# Designing a nanobody against a DUF2622 domain-containing protein

The target is a DUF2622 domain-containing protein, and the sequence used here may represent just one domain of it.

Target sequence: MARFVTRIELHAASWDDYNDLHARMEAKGFLRTIESSSGDHYELPTATYYVESTLTTEQVAQHAREAANATGKTNSVITTEGSSYFYLNKA

The binder is a nanobody (VHH) of 114 residues, which starts as: QVQLQESGGGLVQAGGSLRLSCAASGSISSNNPMGWYRQAPGKQREFVAISIKGTPLYAGSVKGRFTISRDNAKNTVYLQMNSLEPEDTAVYYCNVLKDYNRYWGQGTQVTVSA

In silico complex, binder last:
């Protein structure tokens, strides 16, 4: 299992568009929270998602791009594989 | 503030049907996605279905058996569950997405006996 963080920016978008994105991303198994080594869950920044998967980085990004495209907005997507260190609020 | 109230859960034999309802109070619109998650004992809460713009989305395990629908005039979402299996036994939670927040109901128990 690899760890992935994905950040999405929707262009010319409203809060309604980001709510739509969040629903679609969660339906694909992406999470708005990240788990620390101690097992606590923390809230990721806006339009930032976490998933653990056996997929490649490209495949994870492609799934995220599909969800973003389905909102009808032009968008930017970046997916990074690896460990994260973070300063976030508990969920 | 958004408050959600689920109803319609119960005990049913395998192969049976149930219809869940979730009424939302507070300020929401048809653009706020509403849906259903479930949590079986000892398992993580999992996605079931969500009503969004366009075609609703379903978890693979429930496609063809469950149907989500929405009455925007009543701010109510429904989950029609057909061909129920024991593996569908769980607490079913309604949710809505508003202003980057996900609001949850209290849950309704669905138990499917063999």
């Amino acid at each position: 299992m690899a760890r992935f963080v994905t950040r999405i920016e929707l262009h010319a978008a409203s809060w309604d568009d980001y709510n739509d994105l969040h629903a679609r991303m969660e339906a694909k198994g992406f999470l708005r929270t990240i788990e620390s080594s101690s097992g606590d869950h923390y809230e990721l920044p806006t339009a930032t998602y976490y998933v653990e998967s056996t997929l490649t980085t490209e495949q994870v990004a492609q799934h995220a791009r599909e969800a973003a495209n389905a909102t009808g907005k032009t968008n930017s997507v970046i997916t990074t594989e690896g460990s994260s260190y973070f300063y976030l609020n508990k969920a | 503030q958004v408050q959600l109230q689920e109803s319609g859960g119960g005990l049913v034999q395998a192969g049976g049907s149930l219809r869940l309802s979730c009424a939302a109070s507070g300020s929401i619109s048809s653009n706020n996605p509403m849906g259903w998650y479930r949590q079986a004992p000892g398992k993580q809460r999992e996605f079931v279905a969500i009503s969004i713009k366009g075609t609703p989305l379903y978890a693979g395990s429930v496609k063809g058996r469950f149907t989500i629908s929405r009455d925007n005039a009543k701010n109510t979402v429904y989950l029609q569950m057909n061909s129920l299996e024991p593996e569908d036994t769980a607490v079913y939670y309604c949710n809505v997405l508003k202003d980057y927040n996900r609001y949850w109901g209290q849950g309704t128990q669905v138990t499917v006996s063999a």

The site on the target is mostly helical, comprising W15, D16, N19, D20, A23, R24, E26, A27 and T71, together with R32 in a loop and H41 in a strand. Residues are numbered sequentially along each chain, without an antibody numbering scheme.

All structures and binding outcomes here are computer predictions, not measurements. Each design adds mutations to the best design so far, called the reference, and is compared with it. The first reference is the starting nanobody, for which the model finds no reliable pose.

Design 1. K53R in CDR2 and L97S in CDR3 are together predicted to boost binding greatly. The nanobody now takes up a defined position. Its R53 forms salt bridges with target D17 and D20 and a hydrogen bond to the backbone of target T71, while S97 rests against target N19. A positive side chain suits the acidic patch, and a small polar one plausibly fits beside asparagine better than leucine does, but neither mutation can be credited alone. This design becomes the reference.

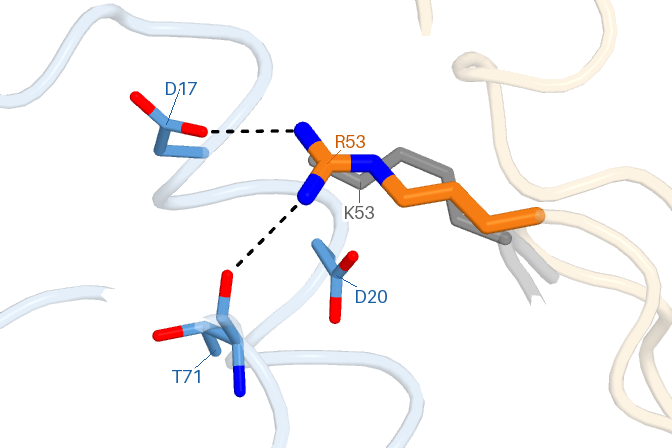
K53R with target D17, D20 and T71; in the close-ups, the old side chain is gray, the new one orange and the target's residues blue. Here and below, any dashes link polar atoms that lie close in one sampled model; the text counts only contacts that most of the models share.

Design 2. I52R in CDR2 is predicted to impair binding severely. In the reference, I52 lies against target D20, and with arginine there the model can no longer place the nanobody reliably. Although a positive charge beside aspartate looks attractive, this position probably needs a compact side chain that fits against the helix. The reference keeps I52.

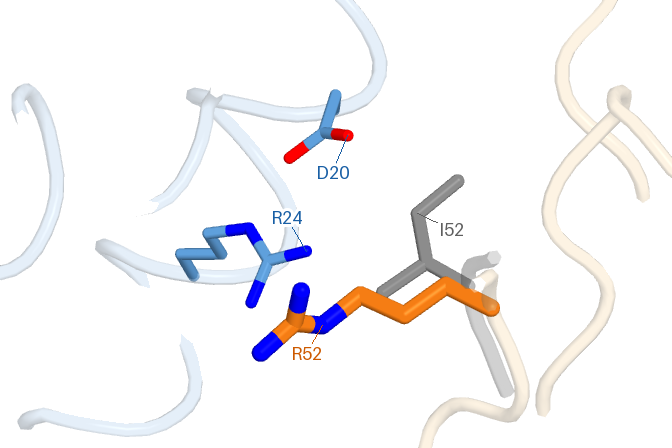
I52R laid onto the reference pose, with target D20 and R24.

Design 3. S97H in CDR3 leaves predicted binding about the same. Histidine keeps the contact with target N19, reaches target H22 and A23, and hydrogen bonds to target E26. Binder N31 and I52 also gain contacts, but binder Q44 leaves target H41, and binder L57 leaves target R24 and A27. The gains and losses appear to cancel, and serine stays.

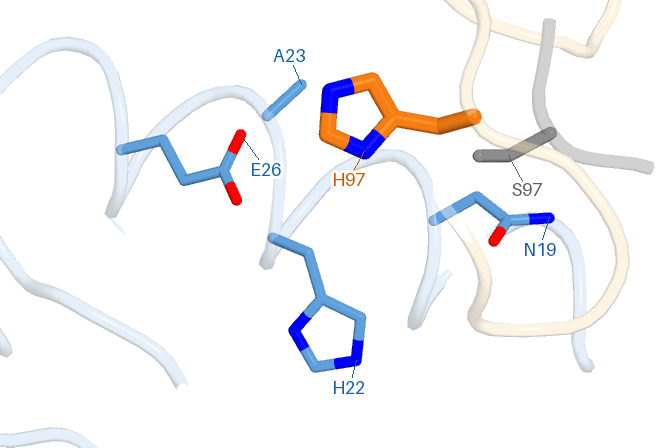
S97H with target N19, H22, A23 and E26.

Design 4. The CDR3 pair K98R and R102W is predicted to diminish binding sharply. Binder K98 only grazes target D16 and N19, and binder R102 sits near the like charge of target R32, so both might seem easy to replace. Yet the variant has no dependable pose. The reference contacts do not explain why, and both mutations are dropped.

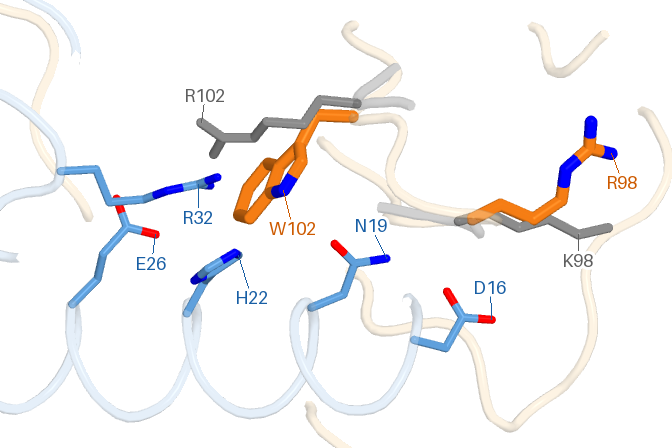
K98R and R102W laid onto the reference pose, with target D16, N19, H22, E26 and R32.

Design 5. Y100R in CDR3 is predicted to improve binding. Tyrosine both packs against target W15 and hydrogen bonds to it, whereas arginine retains only the packing. The gain may come from placing a cation against the tryptophan ring, or from adding positive charge near an acidic stretch of helix. The new reference carries K53R, L97S and Y100R.

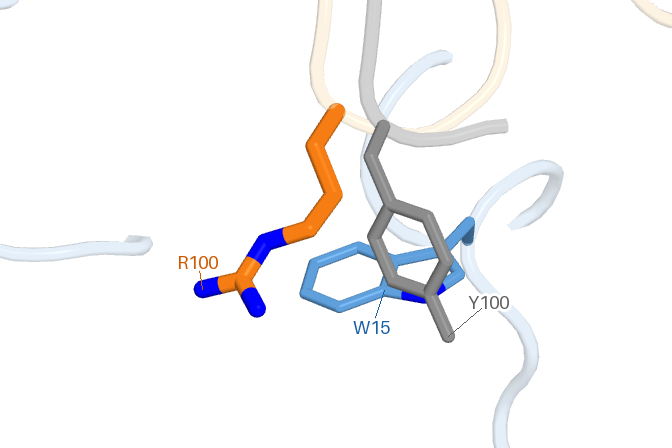
Y100R with target W15.

Design 6. L57Y in CDR2 is predicted to impair binding greatly. Leucine lies against target R24 and A27, but tyrosine keeps only A27. Binder I52 also shifts from target D20 to A23 and R24, and binder N32 replaces N31 at target D16. The larger, rigid ring seems to disturb the way CDR2 sits on the helix, and leucine is retained.

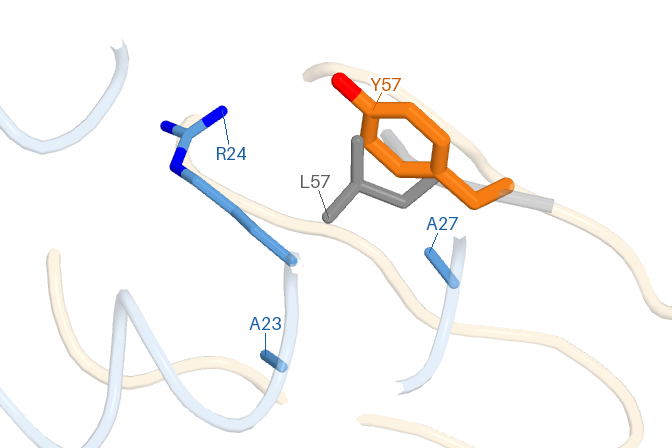
L57Y with target A23, R24 and A27.

Design 7. Combining R53K, S97L and R100F is predicted to diminish binding. The nanobody moves to a different pose, in which K53 only brushes target E26 and L31 instead of pairing with the aspartates. Binder L97 exchanges target N19 for K28, and F100 leaves target W15 for a patch formed by target K28, F30, V51, S53, L55 and H63. The added hydrophobic side chains may favor this other surface. The reference is unchanged.

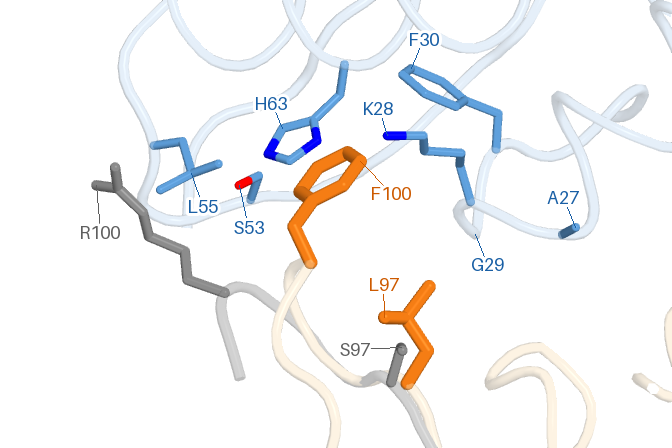
R100F and S97L, with the old binder laid onto the new pose beside target K28, F30, S53, L55 and H63.

Design 8. R53K with L57Y, both in CDR2, is predicted to impair binding. Lysine keeps the salt bridge to target D20 but not to D17, and tyrosine again gives up target R24, with the same neighboring shifts as in design 6. The penalty is milder than for L57Y alone, which suggests that tyrosine is the problem and that the D17 bridge is dispensable. The pair is not adopted.

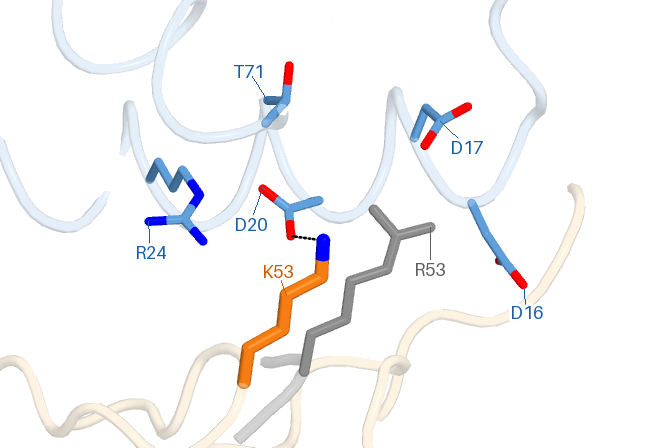
R53K with target D16, D17, D20, R24 and T71.

Design 9. I52Y and R100K together are predicted to diminish binding strongly. The new residues still touch their old target partners, D20 and W15 respectively. However, binder R53 loses its salt bridges to target D17 and D20, and binder P33 comes away from target A23. A bulky ring at position 52 could displace its neighbor from the acidic patch, though a role for R100K cannot be excluded. Neither is kept.

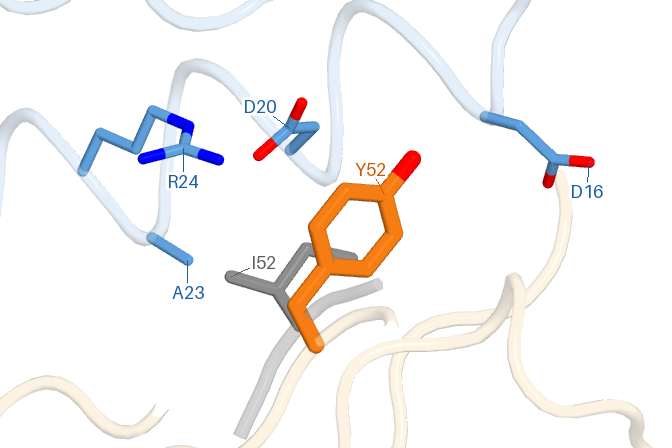
I52Y with target D16, D20, A23 and R24.

Design 10. P33L in CDR1, with I52V and T55I in CDR2, is predicted to impair binding heavily. Proline contacts target N19 and A23, whereas leucine contacts N19 and D20. Binder V52 still meets target D20, and position 55 still just skims target R24. Elsewhere, binder N32 and the D99 backbone gain hydrogen bonds to target D16, but the D99 side chain approaches that like charge, and binder R102 loses a salt bridge to target E26. Crowding at position 33 and charge repulsion are possible causes. The reference stands.

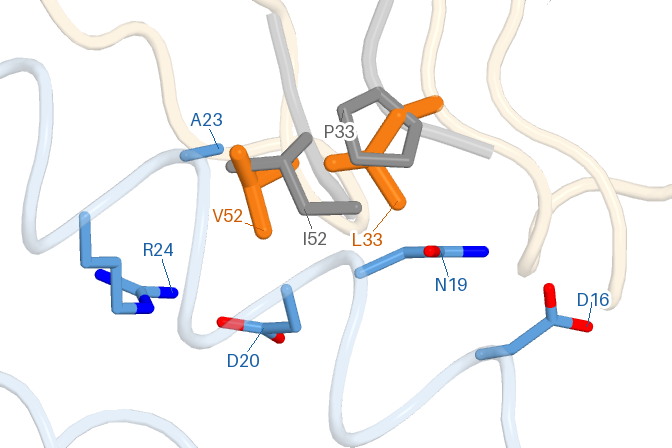
P33L and I52V with target D16, N19, D20, A23 and R24.

Design 11. P33G, R53K and K98Q, one in each CDR, are predicted to boost binding. Glycine gives up proline's contacts with target N19 and A23, K53 pairs with target D20 but not D17, and Q98 remains at the fringe. Binder N32 and the D99 backbone gain hydrogen bonds to target D16, while binder N31 leaves D16 and binder R102 loses its bridge to target E26. These shifts resemble design 10 without the close approach of like charges, so glycine may let the loops settle more comfortably, although its effect is not isolated. The reference now carries P33G, L97S, K98Q and Y100R, with the original K53 restored.

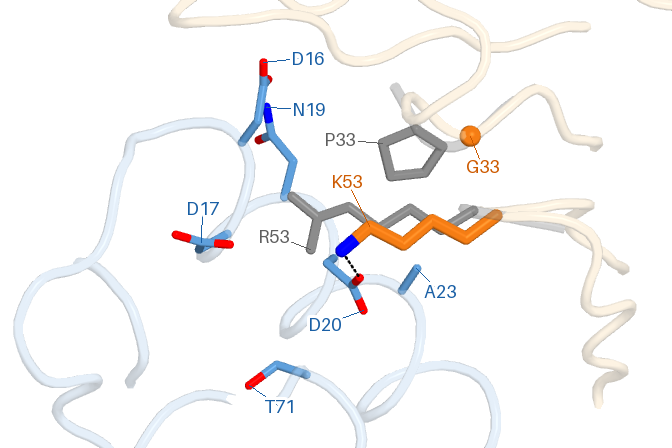
R53K and P33G with target D16, D17, N19, D20, A23 and T71.

Design 12. On this new reference, L57Y is predicted to diminish binding greatly. Tyrosine replaces leucine's packing against target R24 with a hydrogen bond and also touches target A27. Binder R102 regains its bridge to target E26, but binder N32 loses its bond to target D16. Every design with Y57 loses the packing against R24, which suggests that this nonpolar fit is worth more than a new polar contact. Leucine stays.

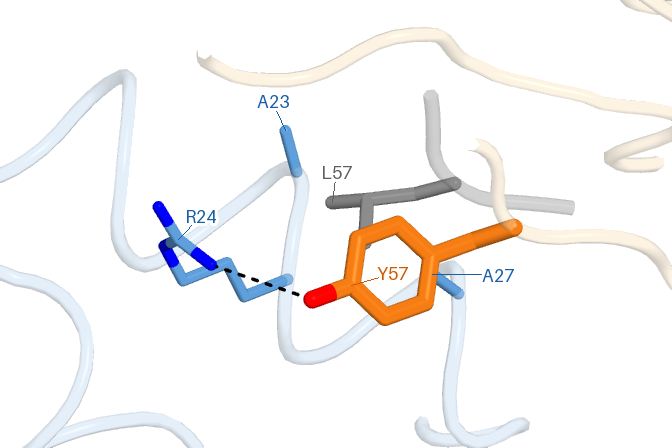
L57Y with target A23, R24 and A27.

Design 13. K53N and Y58F in CDR2 are predicted to impair binding severely, and no convincing pose remains. In the reference, K53 forms a salt bridge with target D20, while Y58 hardly reaches target A27. Loss of the positive charge is therefore the likelier cause, though the two changes are not separated. Both are discarded.

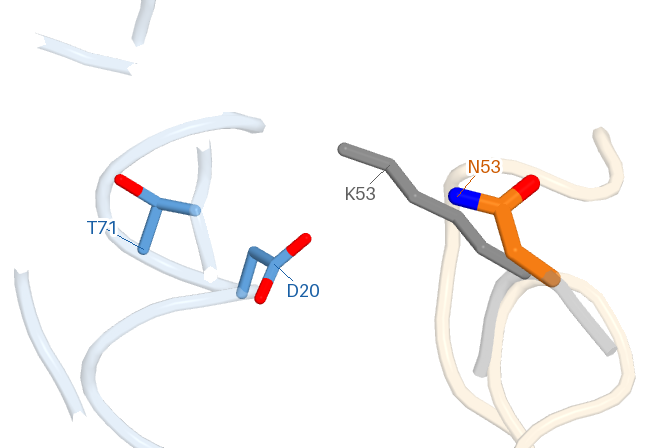
K53N laid onto the reference pose, with target D20 and T71.

Design 14. N32R, L57D and D99N, spread over the three CDRs, are predicted to diminish binding drastically. In the reference, N32 hydrogen bonds to target D16, L57 lies against target R24, and D99 makes backbone hydrogen bonds with target D16 and N19. The variant cannot be placed with confidence, and with so many contact residues altered, no single mutation can be blamed. None is carried forward.

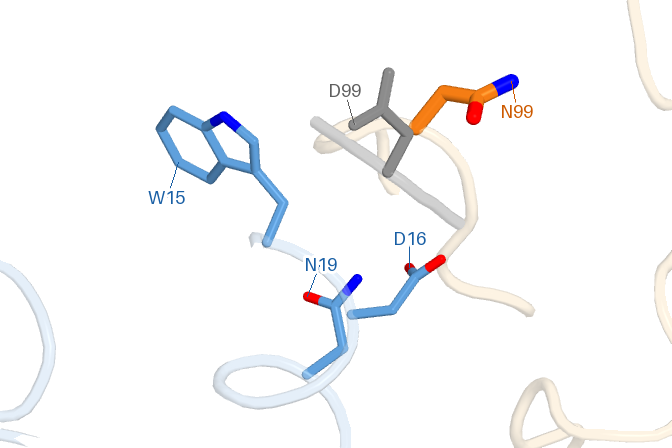
D99N laid onto the reference pose, with target W15, D16 and N19.

Design 15. S97G in CDR3 is predicted to impair binding. Serine sits against target N19, whereas glycine makes only glancing contact with target D16 and N19. Binder K53 gains a bridge to target D17 and binder L57 reaches target A23, but these do not compensate. Removing the side chain probably leaves a gap or loosens the loop, and the reference keeps serine.

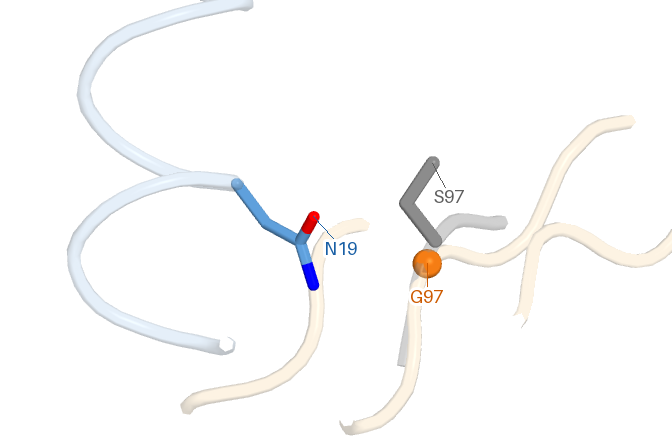
S97G with target N19.

Design 16. Y58R in CDR2 makes no appreciable difference to predicted binding. Either side chain scarcely touches target A27, so this position appears to lie at the edge of the interface, where even a new charge matters little. Tyrosine is retained.

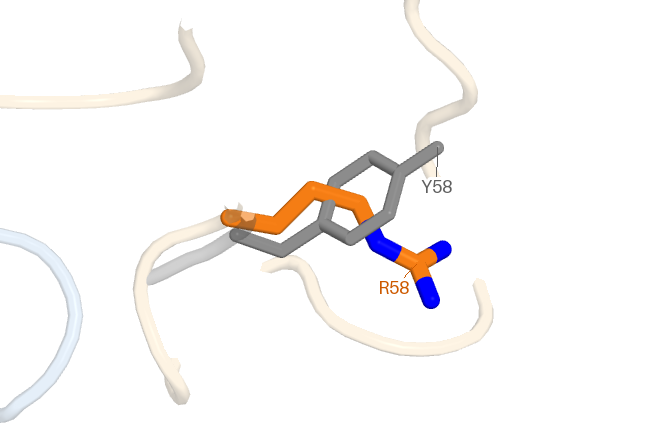
Y58R, with no target residue close enough to be drawn.

Design 17. The neighboring mutations I52N and K53N are predicted to diminish binding sharply. In the reference both residues engage target D20, one by packing and the other by a salt bridge. Asparagine offers neither a hydrophobic surface nor a positive charge, which probably explains why the model finds no settled pose. The reference is unchanged.

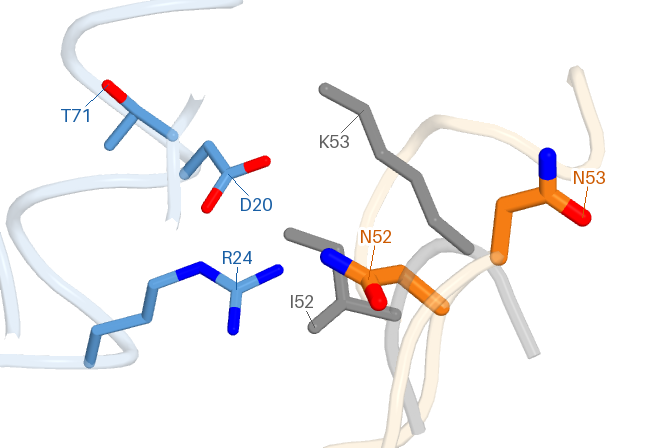
I52N and K53N laid onto the reference pose, with target D20, R24 and T71.

Design 18. S97R in CDR3 is predicted to impair binding. Arginine keeps the contact with target N19 and adds a salt bridge to target E26, and binder K53 and L57 gain contacts too. However, binder N32 and the D99 backbone lose their hydrogen bonds to target D16. The long side chain may push these loops away from D16 at a cost greater than the gains. Serine remains.

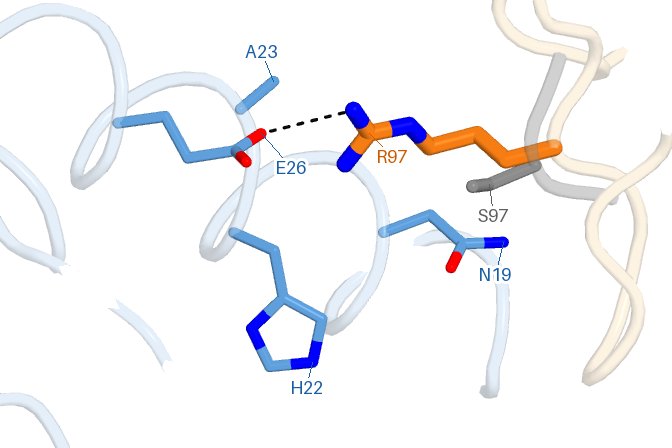
S97R with target N19, H22, A23 and E26.

Design 19. I52V and L57R in CDR2, with R102L in CDR3, are predicted to diminish binding greatly. In the reference, I52 meets target D20, L57 meets target R24, and R102 lies near target R32; the variant has no reliable pose. An arginine at position 57 could be repelled by target R24, but the other mutations may also contribute. All three are dropped.

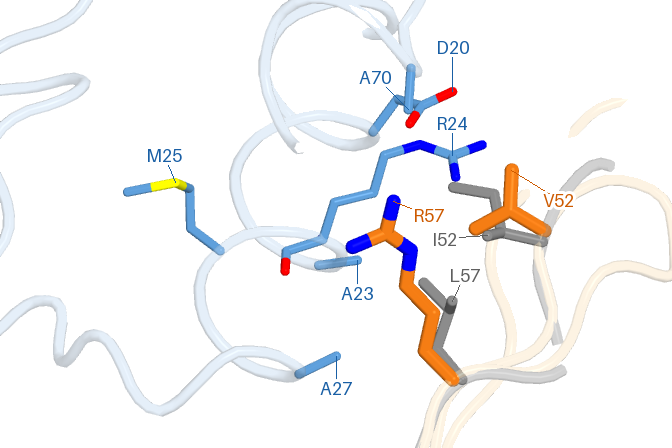
L57R and I52V laid onto the reference pose, with target D20, A23, R24 and A27.

The best design overall is design 11, which differs from the start by P33G, L97S, K98Q and Y100R. Together these mutations are predicted to improve binding greatly, and the interface is modelled with confidence.

Final sequence: QVQLQESGGGLVQAGGSLRLSCAASGSISSNNGMGWYRQAPGKQREFVAISIKGTPLYAGSVKGRFTISRDNAKNTVYLQMNSLEPEDTAVYYCNVSQDRNRYWGQGTQVTVSA

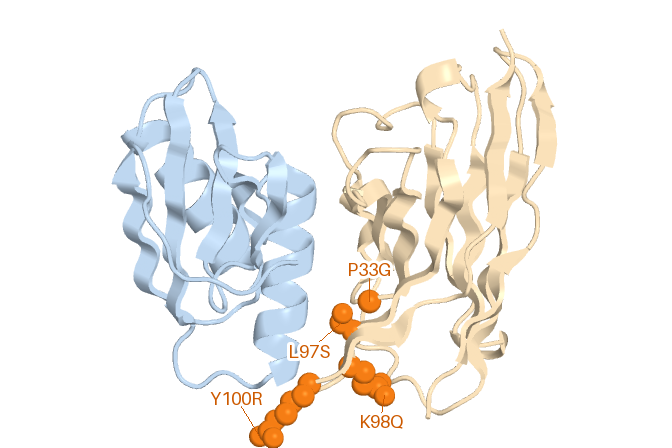
The whole final complex, with the target pale blue, the binder pale orange and the side chains that differ from the start as orange spheres.

For this target, the predictions favor a binder that follows the helical face from target W15 to A27. In CDR2, they favor compact hydrophobic side chains, I52 against target D20 and L57 against target R24, and a positive residue at position 53 to pair with D20. Binder I50 covers target A23. The framework extends the modelled interface, with Y37 and F47 at target E26 and Q44 at target H41, although these positions and I50 are untested.

In CDR1 and CDR3, the predictions favor hydrogen bonds from N32 and the D99 backbone to target D16, serine at position 97 against target N19, and arginine at position 100 against target W15. Glycine at 33 and glutamine at 98 are favored as part of a combination. Histidine at 97 and arginine at 58 are tolerated where tried.

The predictions disfavor arginine at binder position 52, tyrosine at 57, and glycine or arginine at 97. They also disfavor every tested combination that removes the charge at 53 or replaces R102, even though R102 lies near a like charge. An added hydrogen bond or salt bridge is not expected to help if it costs the packing and hydrogen bonds that already seat the loops on the helix.